# Design review: a minibinder against a DUF4468 domain protein

The target was a DUF4468 domain-containing protein from Catalimonadaceae, possibly a single domain of it.

Target sequence: MRTFILIIGYWLMISVSLYAQAPHSGSVILTNQTQVEGKVDINSFINSAIVTTPDERQLTYHASMIDEIVTVDDCDQMRTFRCYDYRSNSFFDRMEKKLFQVVSDGSIVLLRRVFEYDIFDADDEYTVQEWYYVTEKNKVERIRNFRRQVLPLMNDYAEEMQAFRSRNNIKLRRLNDEVSMFLMVSYYNRLHTLEEDTALSQLTSK

The site combined a helical surface, bearing hydrophobic and charged side chains, with neighbouring strands and loops. The binder had 68 residues and three helices.

Starting design: MTPAEFREIVRAIAREFAPGEPEMQEILIEYLRIMHTGSKALLDALIQDVREVFEEERRRRRAAARRR

The two are predicted to dock like this:
């Protein structure tokens, strides 16, 4: 119930926030807090957002200049992107600022990056996704094995998570793992949201 | 498709796969909302991925029950 109410409230907030610029497909909030409105194209290959403003100028912002991006698609569905530091090569210990889509937010933040290959062969198979998670230390890690990397972070609710898997027939499989990953992380985040709300209510009650 | 049509489709799918589980329905609706890319064809493909997850597990449970 709280997740459904929060989703509806979030959509209402986005609608109100975009009211004065309703024909725009998204907005980019820069690190200096300047807001740029327009049609936003996110390109993971160059780690940048390309904004076409209403006067048809194209402005390119590298991830390092971006705080947050919010887009609204043709079905009026909102997407959120954030910049994080990511260690792209452990041998050289190189940190890069990269843009990630926030897929599930909470105690465990689930992220993805989407790569679209525009090759002469127009088959759909040329879209590639990379999945990541953020821990409490704000460290972004690539998900290579969900059961080994992410599932152990849910041990504080191990019994609740196992009951959720059992009653909903969720199996963690290598194939189709993105659906199962999302279900598990989102349920885990809801358990933490409920606990935080309960604790706050007890502290603030007279 | 329109935003209203999208909402009706994802609610129907959530009820189909998680009947009597309103919390799971909410999570499935959220999944379909976030992962879809704005076209009905891509939404249909995403729904098929969800269906395969649920149907594969049902087949395995039926097979295990027969071996008992």

Structures and binding outcomes alike were computed, and nothing was measured. Each round altered the baseline, meaning the best design so far. Residues belong to the binder unless marked as the target's.

## Round 1

Tyr31 to Met was paired with Gly38 to Arg. Tyr31, in helix 2, had hydrogen-bonded to target Glu178 and rested against target Val179 and Phe182; loop residue Gly38 had no steady partner.

The pair was predicted to underperform the baseline by far and was dropped. No reliable pose emerged, perhaps because the aromatic ring or the glycine's flexibility was needed.

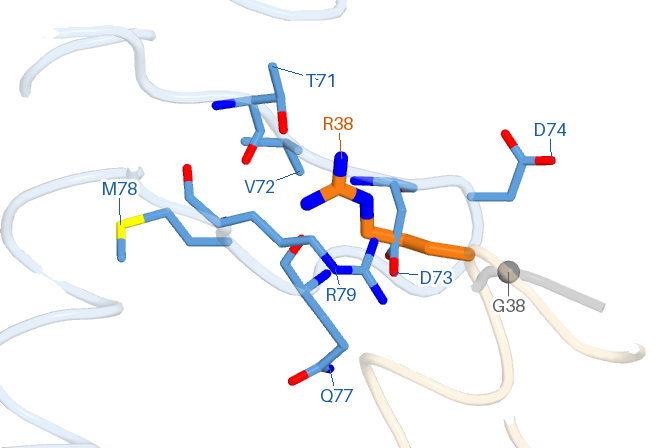
Gly38 to Arg, overlaid on the earlier pose near target Asp73, Gln77 and Arg79, with the old residue gray, the new orange and the target blue. In every panel, a dashed line is a polar contact in that particular model; only those that persist from model to model count as bonds in the text.

## Round 2

Ile27 to Leu came with Arg58 to Leu and Arg60 to Tyr. Ile27, in helix 2, had nestled among target Phe164, Phe182, Leu183, Ser186, Tyr187 and Arg190. In helix 3, Arg58 had no lasting contact, while Arg60 lay against target Arg173.

Modelling suggested a more potent binder, which became the baseline. Leu27 touched target Phe164, Leu183, Ser186 and Tyr187, while Leu58 and Tyr60 had no steady partners. A better fit at position 27 or relief of arginine–arginine repulsion may have outweighed losses elsewhere, including Glu21's salt bridge to target Arg167.

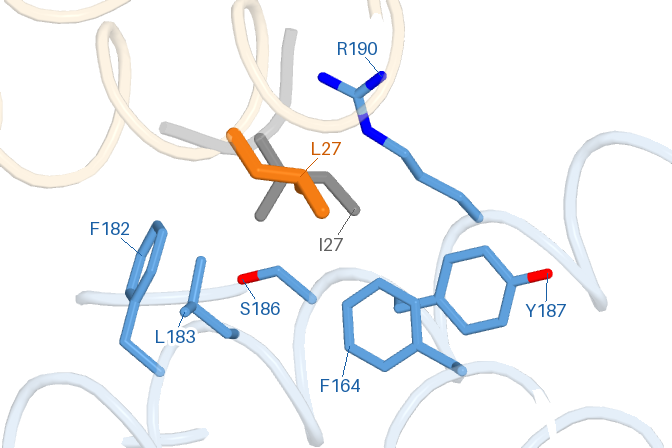
Ile27 to Leu among target Phe164, Leu183, Ser186 and Tyr187.

## Round 3

Helix 3 received Glu57 to Val and the reversion Tyr60 to Arg. Glu57 had leaned on target Asn169, and Tyr60 had no regular contact.

With both applied, predicted binding was enhanced, and they were carried forward. Val57 met target Asn168 and Asn169, and Arg60 grazed the latter. Valine may have suited this uncharged edge better than glutamate, though its effect was not isolated.

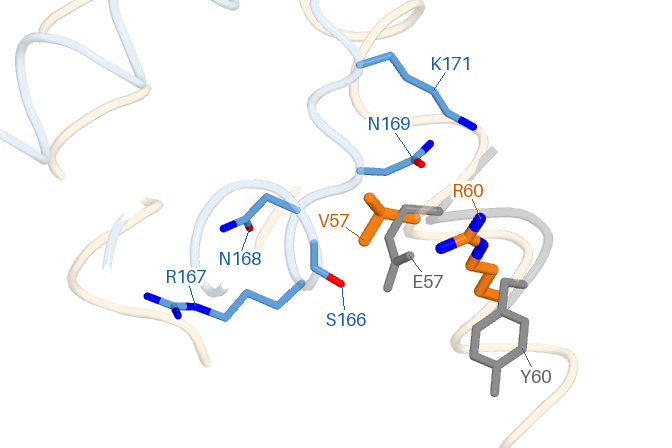
Glu57 to Val and Tyr60 to Arg beside target Asn168 and Asn169.

## Round 4

Tyr31 to Trp and Val53 to Phe enlarged residues that touched target Val179, from helices 2 and 3 respectively. Tyr31 had also met target Phe182.

The variant's computed affinity decreased, so the baseline stood. Trp31 additionally reached target Glu178, and Phe53 target Leu183, but Val50, Phe54 and Val57 lost contacts. The extra bulk plausibly displaced helix 3's existing packing.

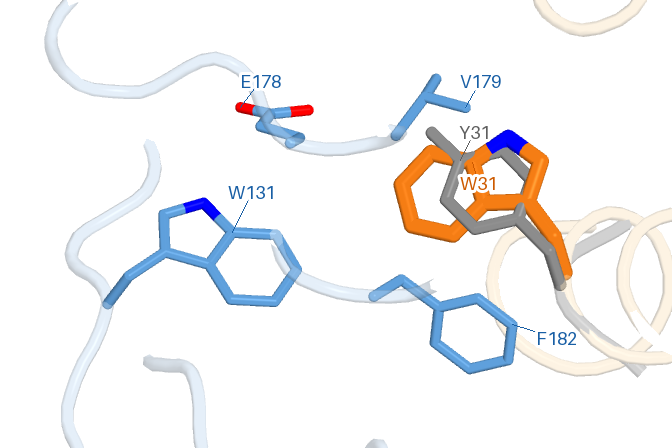
Tyr31 to Trp near target Glu178, Val179 and Phe182.

## Round 5

Arg33 to Trp accompanied Thr37 to Arg. Arg33, late in helix 2, had lain on target Gln77 and formed hydrogen bonds with target Met78 and Arg79. Loop residue Thr37 had brushed target Gln21 and Arg79.

The prediction was a large regression, and neither was kept. Trp33 hydrogen-bonded to target Gln77 and Arg37 formed a salt bridge with target Glu116, but the hydrogen bonds from position 33 to target Met78 and Arg79 disappeared, as did Ile34's to target Gln101. The new contacts apparently could not compensate.

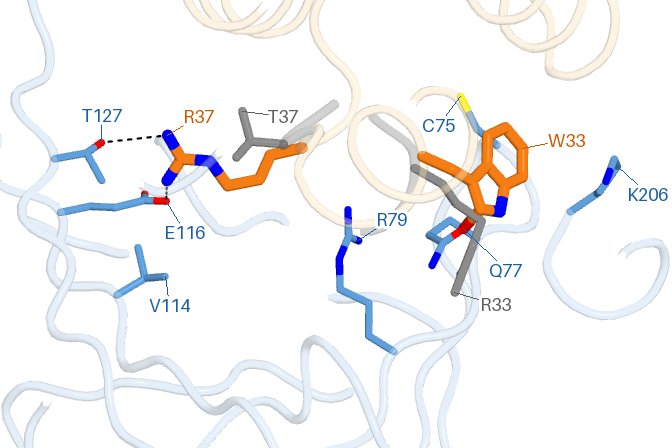
Arg33 to Trp and Thr37 to Arg near target Gln77, Arg79, Glu116 and Thr127.

## Round 6

Glu23 to Pro and Tyr31 to Phe both fell in helix 2. Glu23 had rested on target Tyr187, and Tyr31 on target Val179 and Phe182.

This set fell far below the baseline in the predictions and was discarded. Its placement was uncertain. Proline may have distorted the helix, or the tyrosine hydroxyl may have mattered.

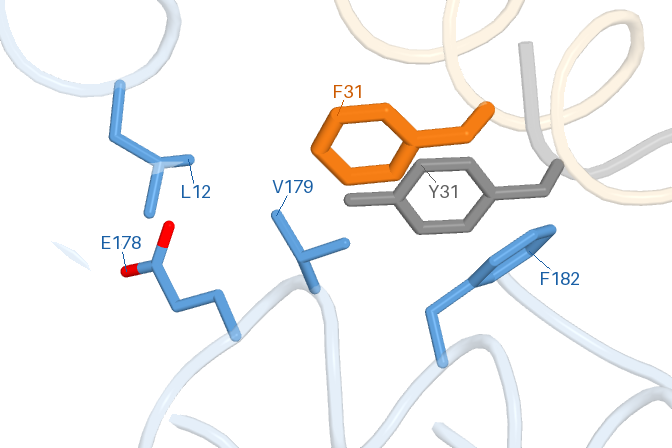
Tyr31 to Phe beside target Glu178, Val179 and Phe182.

## Round 7

Arg7 to Gly joined Glu23 to Gln. Arg7, in helix 1, had skimmed target Gln77, while Glu23 lay against target Tyr187.

The binder was expected to be about equally potent, and the baseline stayed. Gly7 had no steady partner, and Gln23 lightly touched target Arg167, Tyr187 and Arg190. Hydrogen bonds to target Met78 and Gln101 lapsed, while Glu30 paired with target Arg190. Neither original side chain seemed essential.

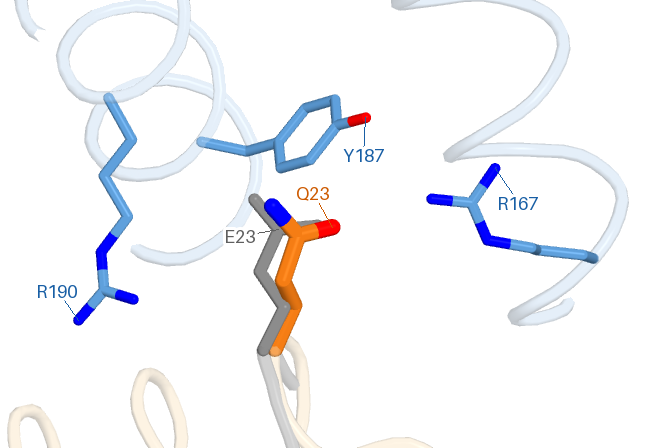
Glu23 to Gln near target Arg167, Tyr187 and Arg190.

## Round 8

Helix 2 took Met24 to Asn and Glu30 to Met. Met24 had sat among target Phe164, Asn168 and Leu183, and Glu30 against target Phe182.

With these substitutions, modelled binding was sharply reduced, and they were dropped. No dependable pose was found. A short, polar asparagine probably replaced methionine's hydrophobic packing poorly, although Met30 may have contributed.

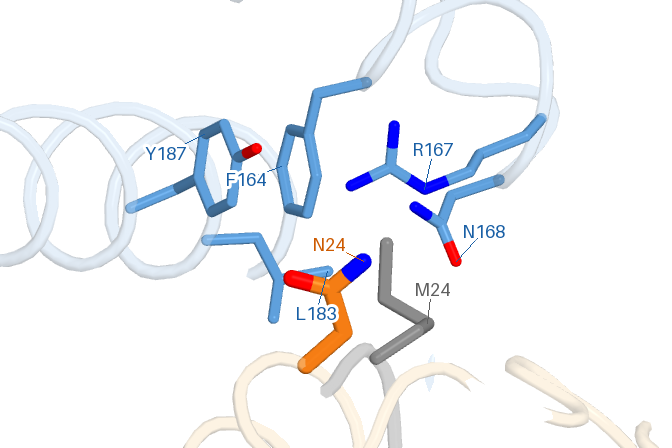
Met24 to Asn among target Phe164, Asn168 and Leu183.

## Round 9

Ile34 to Tyr was combined with Val53 to Ser. Ile34, near the end of helix 2, had touched target Val103, its backbone hydrogen-bonding to target Gln101 and Arg112. Val53 had contacted target Val179.

Predicted affinity decreased greatly, leaving the baseline in place. The pose shifted: Tyr34 still met target Val103, but its backbone bonded to target Arg79, and Ser53 and Val50 no longer held target Val179. Crowding at the strands or lost hydrophobic contact could explain this.

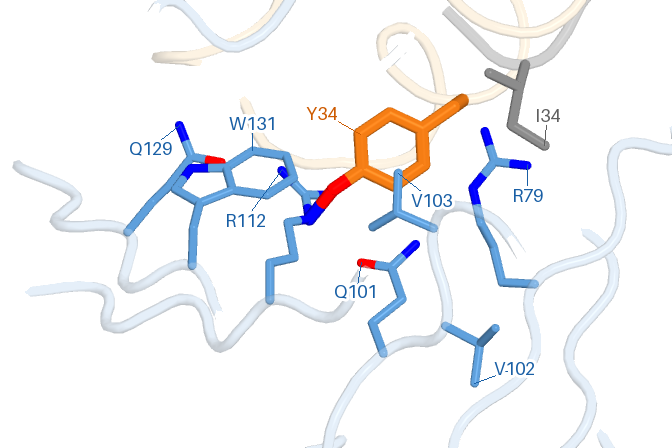
Ile34 to Tyr near target Arg79, Gln101, Val103 and Arg112.

## Round 10

The substitutions were Glu23 to Ala, Met24 to Gln and Leu27 to Arg. Together, the old residues had covered the patch around target Phe164, Leu183 and Tyr187.

The computed result was a steep step back, and the set was abandoned. The binder could not be placed reliably, probably because polar and charged groups now faced a largely hydrophobic surface.

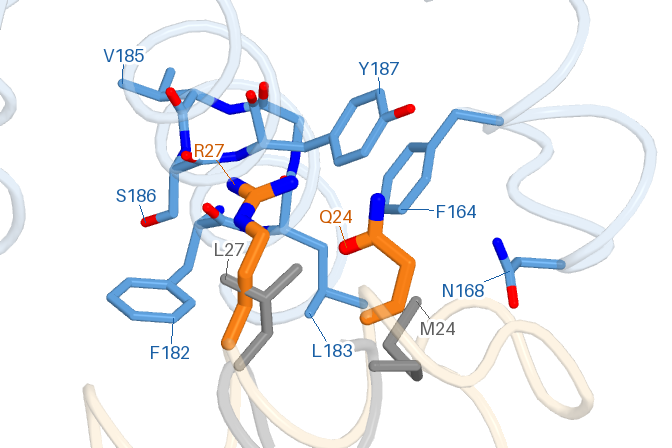
Leu27 to Arg and Met24 to Gln, overlaid on the earlier pose near target Phe164, Leu183 and Tyr187.

## Round 11

Glu30 to Ala came with His36 to Phe and Asp44 to Glu. Glu30 had touched target Phe182, the backbone of loop residue His36 had bonded to target Arg79, and Asp44 in helix 3 had no stable contact.

The set roughly matched the baseline in predicted binding and was not adopted. Ala30 still reached target Phe182, Phe36 kept the backbone bond and added target Cys75, and Glu44 grazed target Leu12. The retained contacts apparently did not require the original side chains.

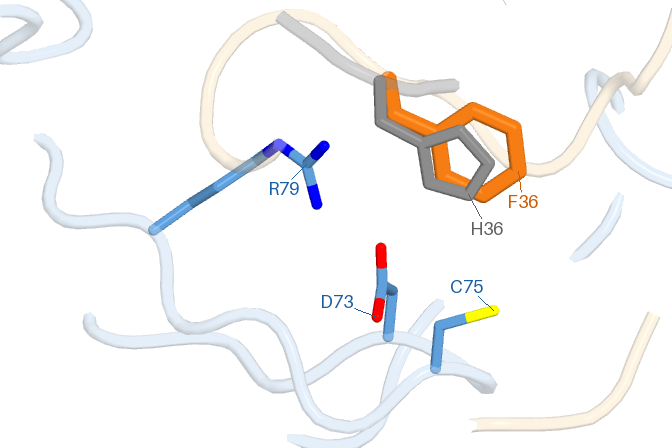
His36 to Phe beside target Asp73, Cys75 and Arg79.

## Round 12

Pro3 to Met and Arg7 to Pro in helix 1 accompanied Glu26 to Arg in helix 2. Pro3 had rested on target Cys75 and Asp76, Arg7 had brushed target Gln77, and Glu26 had formed a salt bridge with target Arg190.

Modelling indicated a far less potent binder, which was set aside. Met3 retained only target Cys75, Phe6 lost target Gln77, and Arg26 confronted target Arg190. Charge repulsion and a proline within helix 1 were both plausible causes.

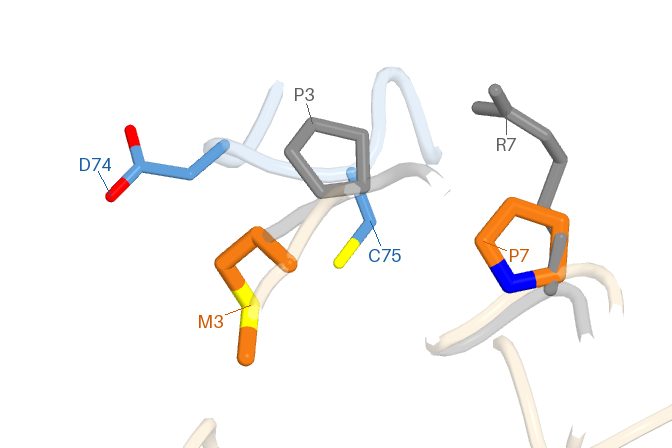
Pro3 to Met and Arg7 to Pro near target Asp74 and Cys75, with the old binder overlaid on the new pose.

## Round 13

Phe6 to Tyr, Leu27 to Ala and Tyr31 to Leu were tried together. Phe6, in helix 1, had touched target Cys75 and Gln77; Leu27 had occupied the patch around target Leu183, and Tyr31 had covered target Val179 and Phe182.

With all three applied, expected binding was greatly reduced, and none was kept. No trustworthy pose resulted. Shrinking two central side chains likely left the hydrophobic surface underfilled.

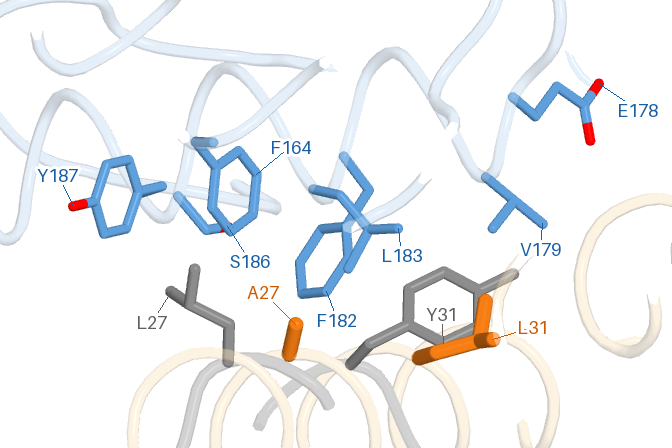
Leu27 to Ala and Tyr31 to Leu near target Phe164, Val179, Phe182 and Leu183.

## Round 14

Leu27 to Phe was paired with Phe54 to Asn in helix 3. Both old residues had pressed against target Leu183.

The variant's modelled affinity decreased steeply, and the baseline held. Its pose was unresolved. Phenylalanine may have been too bulky at position 27, or Asn54 may have removed needed hydrophobic support.

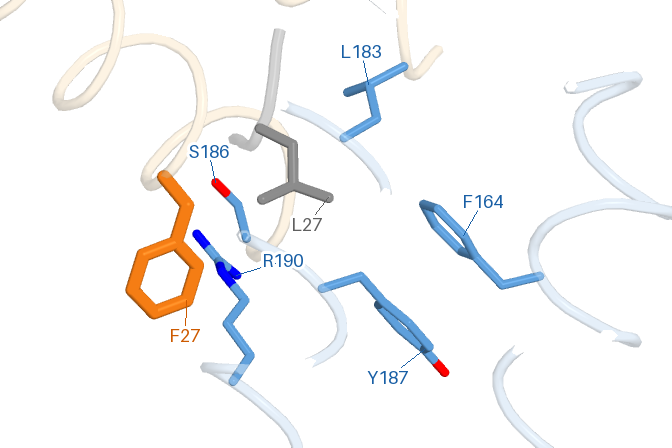
Leu27 to Phe, overlaid on the earlier pose among target Phe164, Leu183 and Tyr187.

## Round 15

Glu26 to Asn joined Leu42 to Phe and Glu52 to Arg, the latter two in helix 3. Glu26 and Glu52 had formed salt bridges with target Arg190 and Arg174 respectively; Leu42 had skimmed target Glu125.

The prediction showed essentially no change, and the baseline remained. Asn26 grazed target Arg190, and Phe42 target Thr127. Arg52 sat near target Arg174 but paired with target Asp177. The original bridges seemed dispensable, although the new one may have compensated.

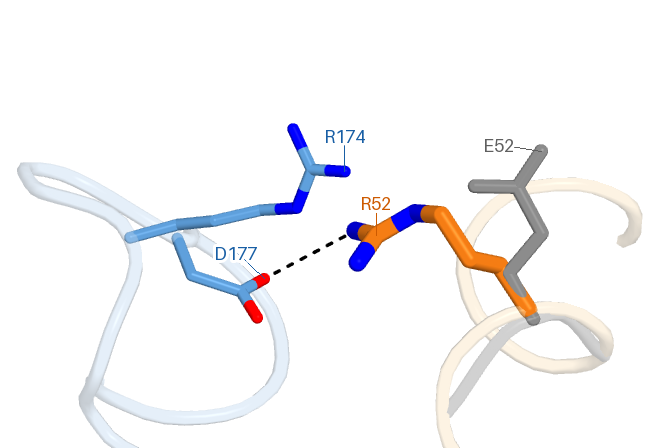
Glu52 to Arg beside target Arg174 and Asp177.

## Round 16

Leu27 to Lys came with Thr37 to Asn. Leu27 had filled the patch around target Phe164, Leu183 and Tyr187, while Thr37 had lightly touched target Gln21 and Arg79.

The pair was predicted to trail the baseline by a wide margin and was rejected. The binder moved: Lys27 kept only target Leu183, Phe17 reached target Val179 and Leu183, and Pro3 and Phe6 left target Cys75. The cost of burying lysine's charge probably drove the rearrangement.

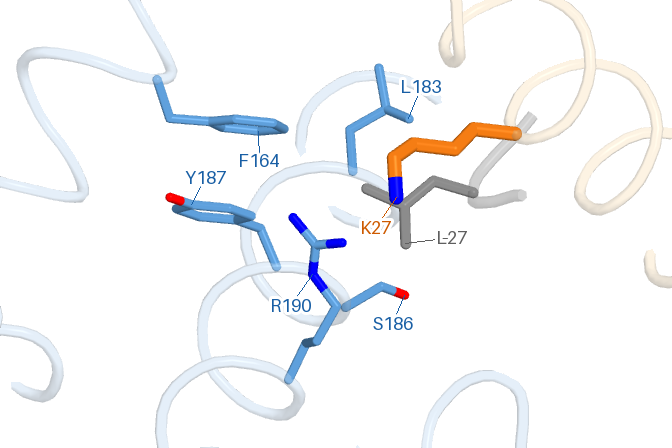
Leu27 to Lys near target Phe164, Leu183 and Tyr187.

## Round 17

Leu28 to Ile accompanied Glu52 to Val. Leu28, in helix 2, had just reached target Leu183, and Glu52 had paired with target Arg174.

The binder was predicted to be more potent and became the baseline. Neither new residue held a steady target contact, though Arg60 gained a hydrogen bond to target Asn169. The contacts did not clearly explain the gain.

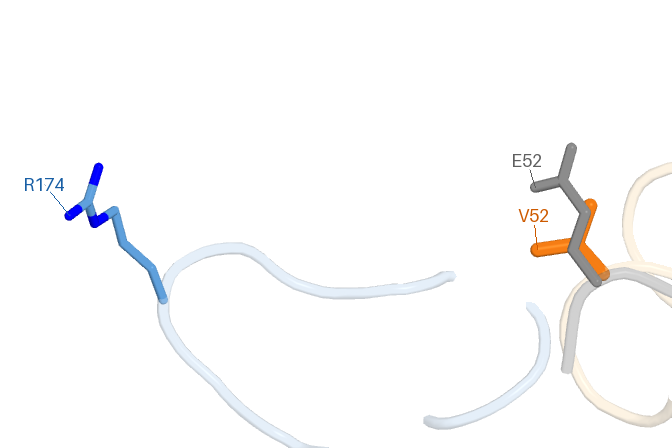
Glu52 to Val beside target Arg174.

## Final design and target preferences

The best design came from round 17, with predicted binding far better than the start's. It carried Ile27 to Leu, Leu28 to Ile, Glu52 to Val, Glu57 to Val and Arg58 to Leu.

Final sequence: MTPAEFREIVRAIAREFAPGEPEMQELIIEYLRIMHTGSKALLDALIQDVRVVFEEVLRRRRAAARRR

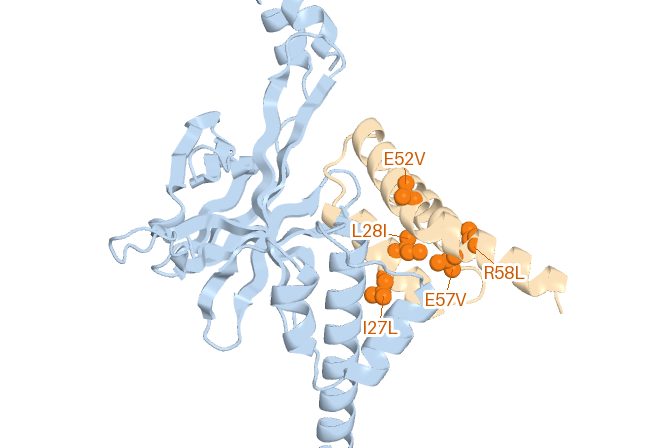
The final complex, with the target pale blue, the binder pale orange and side chains differing from the start as orange spheres.

The predictions favored a closely fitted hydrophobic face on helix 2: Met24 and Leu27 against target Phe164 and Leu183, and Tyr31 over target Val179 and Phe182. Helix 3 supported it with nonpolar Val50, Val53, Phe54 and Val57. Pro3 and Phe6 covered target Cys75, while residues 33 to 36 held the target's strands through packing and backbone hydrogen bonds. Peripheral charges at positions 23, 26, 30 and 52 appeared replaceable.

The predictions disfavored variants with charged, tiny or aromatic residues at 27, polar residues at 24, 53 or 54, extra aromatic bulk at 33, 34 or 53, new helical prolines, or any tested replacement of Tyr31. Because substitutions always came in groups, each positional preference remains an inference.